# Substitutions in a minibinder against an RNA polymerase alpha C-terminal domain

The surface covered by this minibinder centred on a short loop running between two helices, with exposed backbone groups, flanking basic side chains, and small nonpolar patches of proline and leucine. It belongs to an RNA polymerase alpha subunit C-terminal domain-containing protein from the Terrabacteria group.

Target sequence: MTEANSGHPFPPGMSRPALQALEVAGITSLEDIARHSEAELLKLHGFGPKSIRILRPALEQIGLAFAESGKKR

Starting binder, 93 residues: SLRRLREERVREIVEDLIDALASSYAGEGYPLFLRRSREFSEDAYELAEKGGFTEEDVEEIRRLLERYFGEEALRRNARDLGELYEELRELAQ

The two are predicted to dock like this:
């Protein structure tokens, strides 16, 4: 088990349902977000257009992006 | 201002309501979902911007959501939507 300092936290403005869905899926950092495509994340209950709009610039700020659809990491 | 902060918070919660329904439309239904979401948010933002925000406004937002997305969709997502309505109620009055 790694230490608790494992990545950049989510930016402010994320809804409670989206944060809950991410936590249940084991997604706890921007680095974790970048392992998934937008299409995969949109299947999470509570995750939607606002979530993408908030997360995309946060990822870009640290040099990351959502994964491409159909590619595995 | 306190009024502008409340308006901003209401708009944020309106966007959260939309996100709570998005997974039901992933895939082929997503373009229609986006169009209905835009129409819903335009009506809901008018309630946030009119000056004063009341419990009746929260109920009107619920009715608008039902009108644009249907009673069944709201029922499937009732718990998440309920939490968001309570956040709106905390801003009311």
């Amino acid at each position: 088990m790694t230490e608790a300092n494992s990545g950049h936290p989510f930016p402010p403005g994320m809804s409670r349902p989206a944060l809950q869905a991410l936590e249940v899926a084991g997604i706890t950092s921007l680095e974790d977000i970048a392992r998934h495509s937008e299409a995969e994340l949109l299947k999470l209950h509570g995750f939607g257009p606002k979530s993408i709009r908030i997360l995309r610039p946060a990822l870009e700020q640290i040099g990351l992006a959502f994964a491409e659809s159909g590619k595995k990491r | 201002s306190l009024r502008r902060l409340r308006e901003e918070r209401v708009r944020e919660i309106v966007e959260d309501l939309i996100d709570a329904l998005a997974s039901s439309y992933a895939g082929e239904g997503y373009p229609l979902f986006l169009r209905r979401s835009r129409e819903f948010s335009e009506d809901a933002y008018e309630l946030a911007e009119k000056g004063g925000f009341t419990e009746e406004d929260v109920e009107e937002i619920r009715r608008l959501l039902e009108r644009y997305f249907g009673e069944e969709a709201l029922r499937r997502n009732a718990r998440d939507l309920g939490e968001l309505y309570e956040e709106l109620r905390e801003l009311a009055q």

In binder helix 1, D19 hydrogen-bonded to the backbone of target G48, K50 and S51, while E15 and D16 formed salt bridges with target R53 and K50, respectively. From helix 2, Y30 lay against target L42 and F33 against target P49. Helix 4 reached target P17 and H45.

All structures and binding effects described here were computed, and none was measured on a real protein. Each candidate was built on the current lead, initially the starting binder, and compared with it.

## E12→W

E12→W lowered predicted affinity. The glutamate in helix 1 had made a hydrogen bond with target K50 involving backbone, whereas the tryptophan candidate could not be placed reliably. A bulky, neutral ring probably suited the lysine's surroundings less well than an acid.

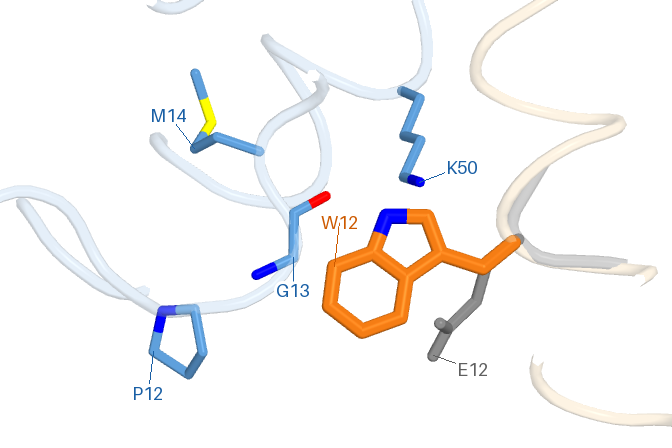
E12→W overlaid on the earlier pose near target P12, G13, M14 and K50, with the old side chain gray, the new one orange and target residues blue. Only one of the repeated predictions is pictured each time, with dashes for its possible hydrogen bonds; the discussion ignores those that don't recur across predictions.

## L81→I

With L81→I, predicted binding was essentially unchanged, and leucine was kept. Neither isomer made lasting contact with the target from this helix 4 position.

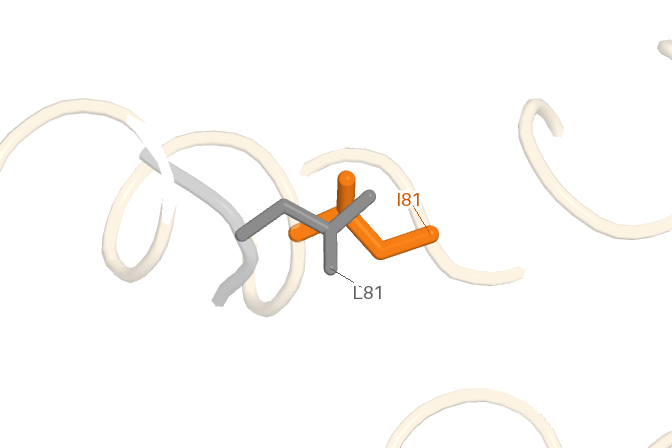
L81→I, with no target residue near enough to draw.

## A22→R/E87→R

The A22→R/E87→R candidate scored below the current lead. A22 in helix 1 had grazed target F47, G48 and P49, and E87 in helix 4 had brushed target R16. No dependable binding arrangement remained. Crowding at position 22, or added positive charge facing a basic surface, could have been responsible.

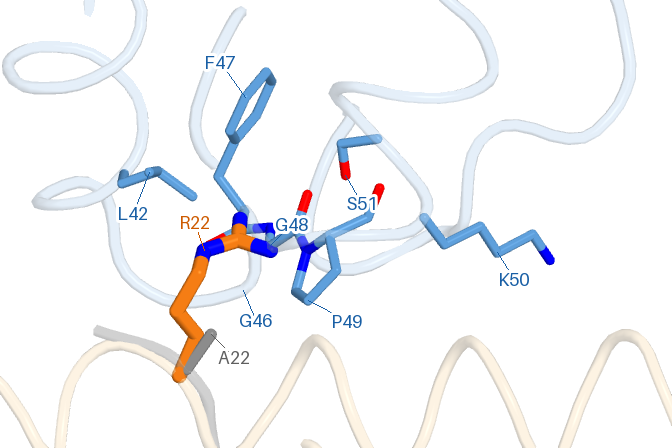
A22→R overlaid on the earlier pose beside target L42 and G46 through S51.

## N77→E/E87→A

N77→E/E87→A gave a poorer predicted binder. These helix 4 substitutions replaced an amide hydrogen-bonded to target H45 and an acid lightly touching target R16. The new complex was uncertain, and the two effects could not be separated.

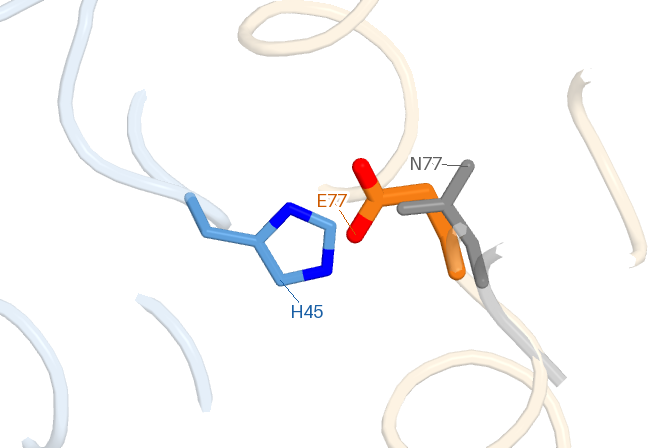
N77→E overlaid on the earlier pose beside target H45.

## D16→E

The D16→E candidate was predicted to bind more weakly. In helix 1, D16 had rested against target S15 and formed a salt bridge with target K50. Glutamate preserved the charge yet yielded no reliable pose, suggesting that its extra methylene put the carboxylate out of position.

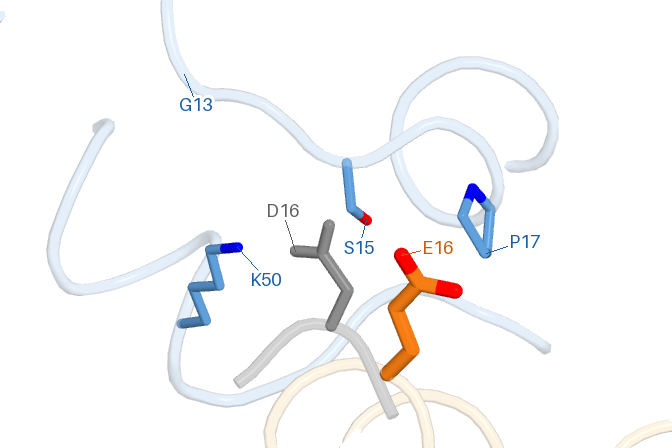
D16→E with target G13, S15, P17 and K50.

## E66→R/G82→A

Predicted affinity decreased with E66→R/G82→A. Neither E66 in helix 3 nor G82 in helix 4 had consistently touched the target, so the contacts did not explain the loss or the candidate's uncertain placement.

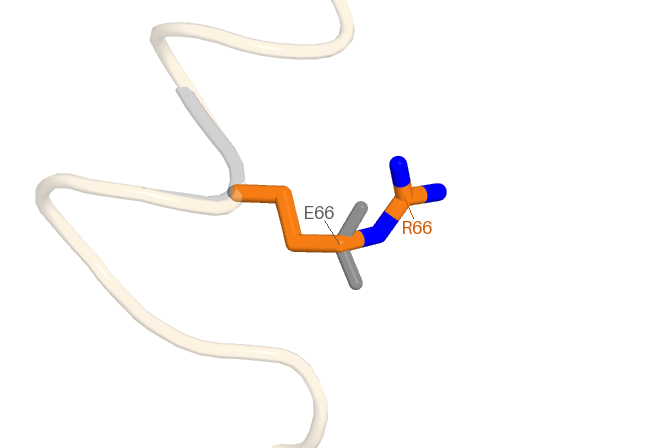
E66→R overlaid on the earlier pose, with no target residue within drawing range.

## E12→D

E12→D increased predicted affinity and became the current lead. A salt bridge to target K50 replaced the backbone hydrogen bond. The shorter acid apparently presented its charge more favorably to the lysine, an interaction that tryptophan could not have offered.

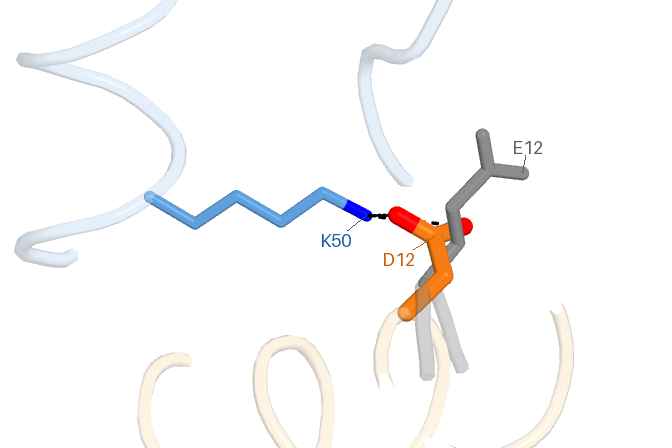
E12→D beside target K50.

## E15→D/D19→E

E15→D/D19→E scored far below the current lead. E15 had paired with target R53, while D19 had nestled against target F47, G48 and K50, hydrogen-bonding to the nearby backbone and to S51. Although both charges survived, the candidate had no credible pose. Backbone hydrogen bonds demand precise geometry, so lengthening D19 was a plausible cause, though shortening E15 may also have mattered.

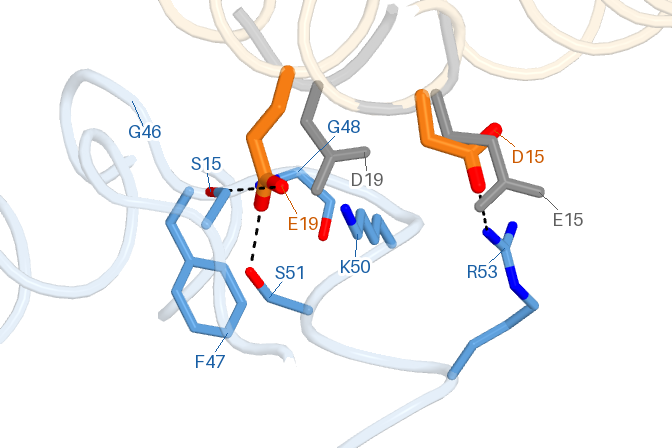
E15→D/D19→E among target residues including F47, G48, K50, S51 and R53.

## Y30→G/N77→D

Y30→G/N77→D produced a much poorer predicted binder. Y30 had covered target L42 and N77 had leaned on target H45, but the new contacts could not be assigned with confidence. Glycine removed a nonpolar surface and may have loosened helix 2. As in the earlier candidate with an acid at 77, that acid's own effect was unresolved.

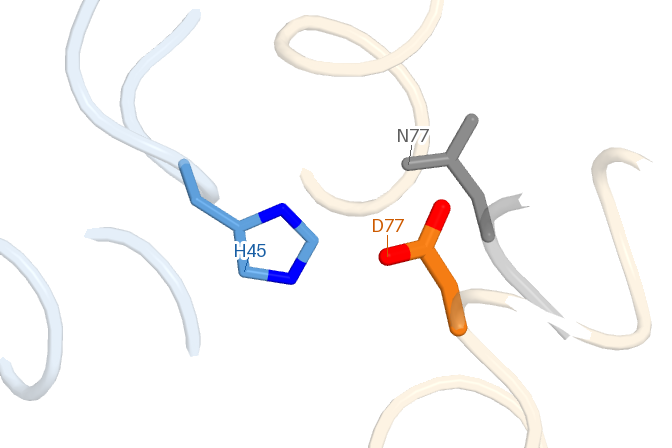
N77→D beside target H45.

## E8→R/N77→S

The E8→R/N77→S candidate was predicted to bind more tightly, and both substitutions were carried forward. Position 8 in helix 1 had no persistent target contact before or after, and S77 only skimmed target H45, against which asparagine had packed. These contacts offered no clear reason for the gain.

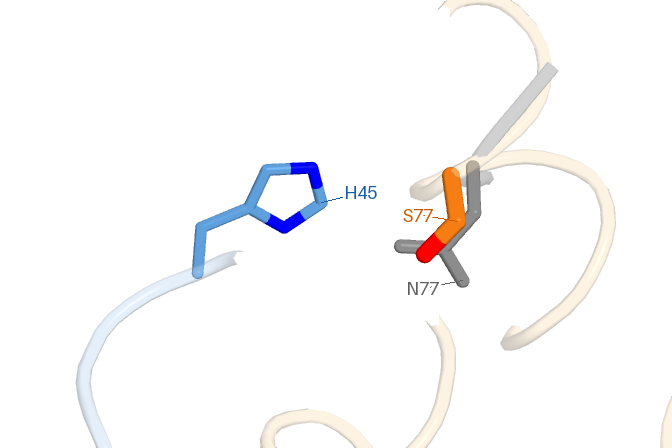
N77→S beside target H45.

## E15→H/A26→L

E15→H/A26→L decreased predicted affinity. E15 had lain against target K50 and paired with target R53, while A26, in the loop after helix 1, had touched target K43. The binder adopted a different pose in which neither new residue held a contact. Loss of the salt bridge or extra bulk in the loop may have displaced it.

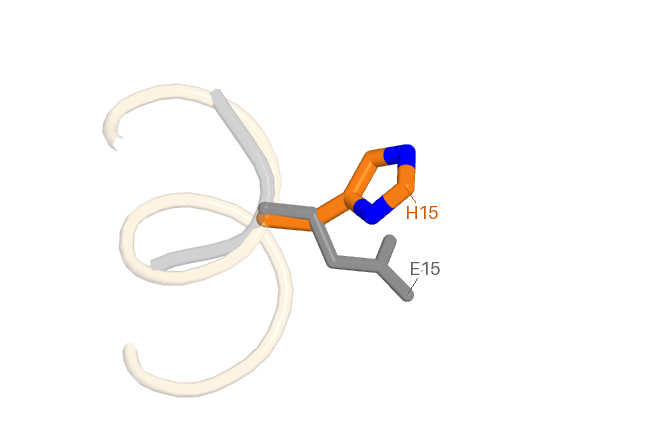
E15→H with the old binder overlaid on the new pose and no target residue near enough to draw.

## G27→D/L84→F

Predicted affinity increased greatly with G27→D/L84→F, and this candidate became the current lead. Neither original residue had engaged the target steadily. Now D27 in the loop formed a salt bridge with target K43, and F84 in helix 4 rested on target P17. Binder A26 also gained contact with target L42.

Both substitutions made chemical sense: a carboxylate complements lysine, and an aromatic face fits well against a proline ring. Their separate shares of the gain remained unknown.

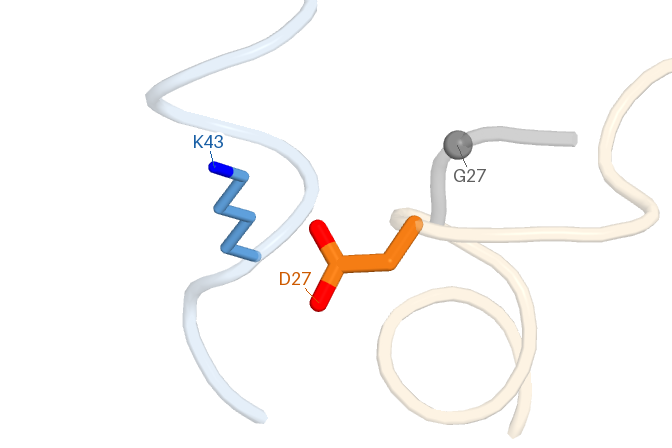
G27→D beside target K43.

## Y30→I/F33→V

The Y30→I/F33→V candidate was predicted to bind much more weakly. Helix 2 still met the target, with I30 against target E38, A39 and L42, and V33 against target P49. Meanwhile, target H45 exchanged its hydrogen bond with binder D80 for one with S77. The smaller, β-branched residues may have covered the nonpolar patches less well than aromatic rings, or supported the helix poorly.

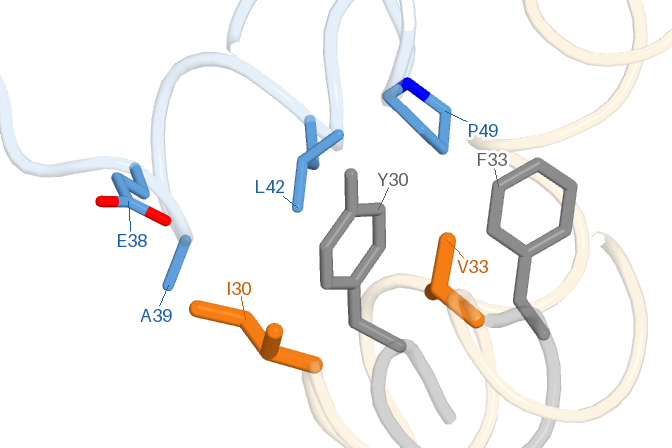
Y30→I/F33→V near target E38, A39, L42 and P49, with the old binder overlaid on the new pose.

## I18→F/S23→G

I18→F/S23→G sharply reduced predicted affinity. From helix 1, I18 had fitted against target P49 and S23 against target K43, but the candidate lacked a well-defined placement. Phenylalanine may have crowded the centre of the interface, and glycine may have destabilized the helix.

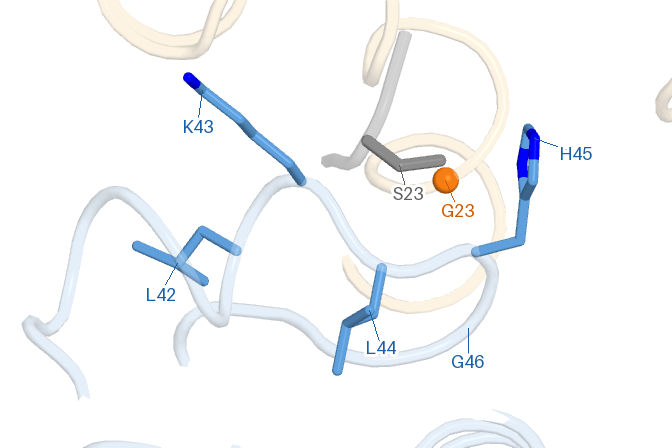
S23→G beside target L42 through G46.

## D12→Y/R76→E

D12→Y/R76→E made a far poorer predicted binder. Y12 lost the salt bridge to target K50, and E76 in helix 4 lost arginine's glancing contact with target H45. Binder D19 also gave up its hydrogen bond to the backbone of target G48. The result fitted a preference for an acid at position 12, although R76→E could have contributed.

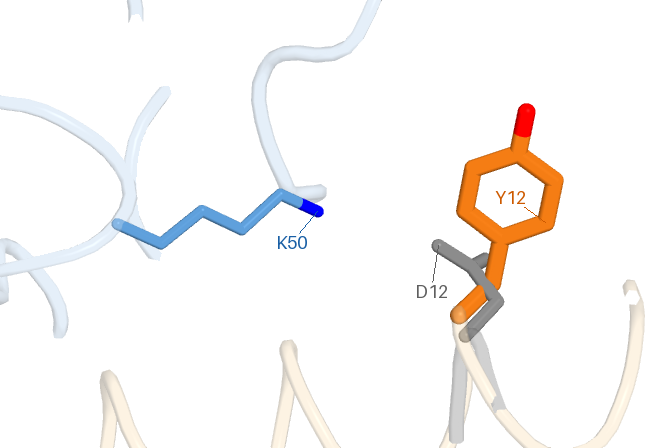
D12→Y near target K50, with the old binder overlaid on the new pose.

## E15→Y/S23→I

The E15→Y/S23→I candidate scored far below the current lead. The pose changed, and neither new residue stayed in touch with the target, whereas E15 had engaged target K50 and R53 and S23 had met target K43. Every replacement of E15 had accompanied a decline, suggesting that its salt bridge mattered, though none was made alone.

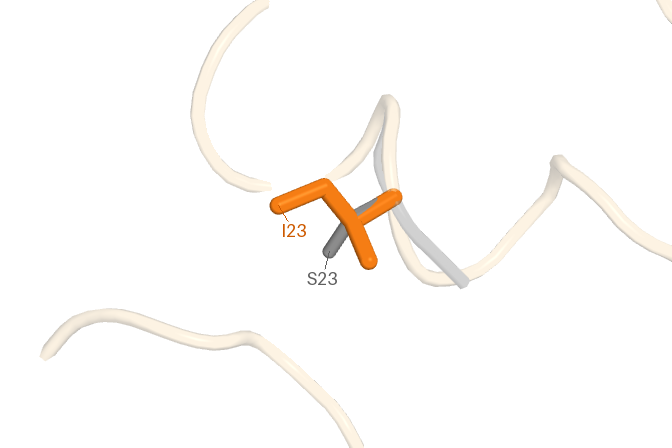
S23→I with the old binder overlaid on the new pose and no target residue within drawing range.

## S23→W/Y30→M

S23→W/Y30→M scored about level with the current lead and was not adopted. W23 lay against target H45 as well as K43, but M30 only grazed target L42, and binder D80 lost its hydrogen bond to target H45. Gains and losses may have cancelled. Position 23 evidently had room for a large side chain in this setting.

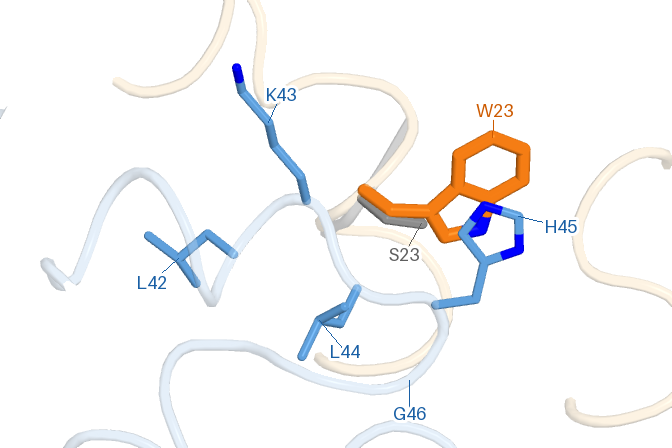
S23→W beside target L42 through G46.

## I18→V/D19→E

Predicted affinity fell steeply with I18→V/D19→E. I18 had contacted target P49 and D19 had gripped the surrounding target backbone, but no trustworthy pose emerged for their replacements. Both candidates carrying E19 had fared badly, pointing to a need for aspartate's shorter reach, although reduced packing by valine could not be excluded.

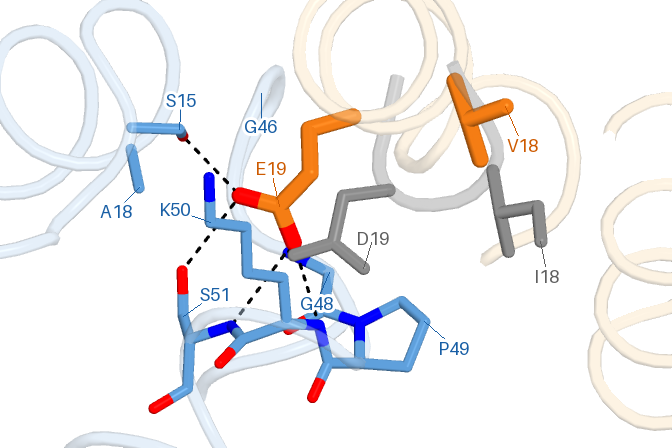
I18→V/D19→E among target residues including G48, P49, K50 and S51.

## The final design and the target's preferences

The best design overall carried E8→R/E12→D/G27→D/N77→S/L84→F. It was a far better predicted binder than the starting design, with a confidently modelled interface.

Final sequence: SLRRLRERRVRDIVEDLIDALASSYADEGYPLFLRRSREFSEDAYELAEKGGFTEEDVEEIRRLLERYFGEEALRRSARDLGEFYEELRELAQ

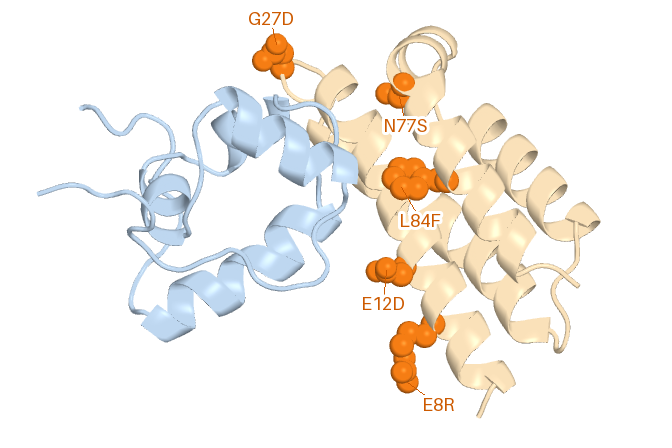
The final complex, with the target pale blue, the binder pale orange and side chains that differ from the start as orange spheres.

The predictions favored acids of particular lengths. At the centre, binder D19 held the backbone of target G48, K50 and S51. Aspartates at 12 and 16 paired with target K50, and single substitutions favored aspartate over glutamate at both. Binder E15 reached target R53, and D27 met target K43.

Around these acids, the favored design placed nonpolar side chains on the target's prolines and leucine: binder I18 and F33 on P49, F84 on P17, and A26 and Y30 on L42. Binder D80 hydrogen-bonded to target H45, with a small, neutral serine nearby at 77.

The predictions argued against aromatic residues at binder position 12 and a longer acid at 16. Less directly, because the substitutions came in pairs, they also disfavored lengthening D19, replacing E15 or I18, putting arginine at 22 or an acid at 77, and trading the helix 2 aromatics for glycine or β-branched residues.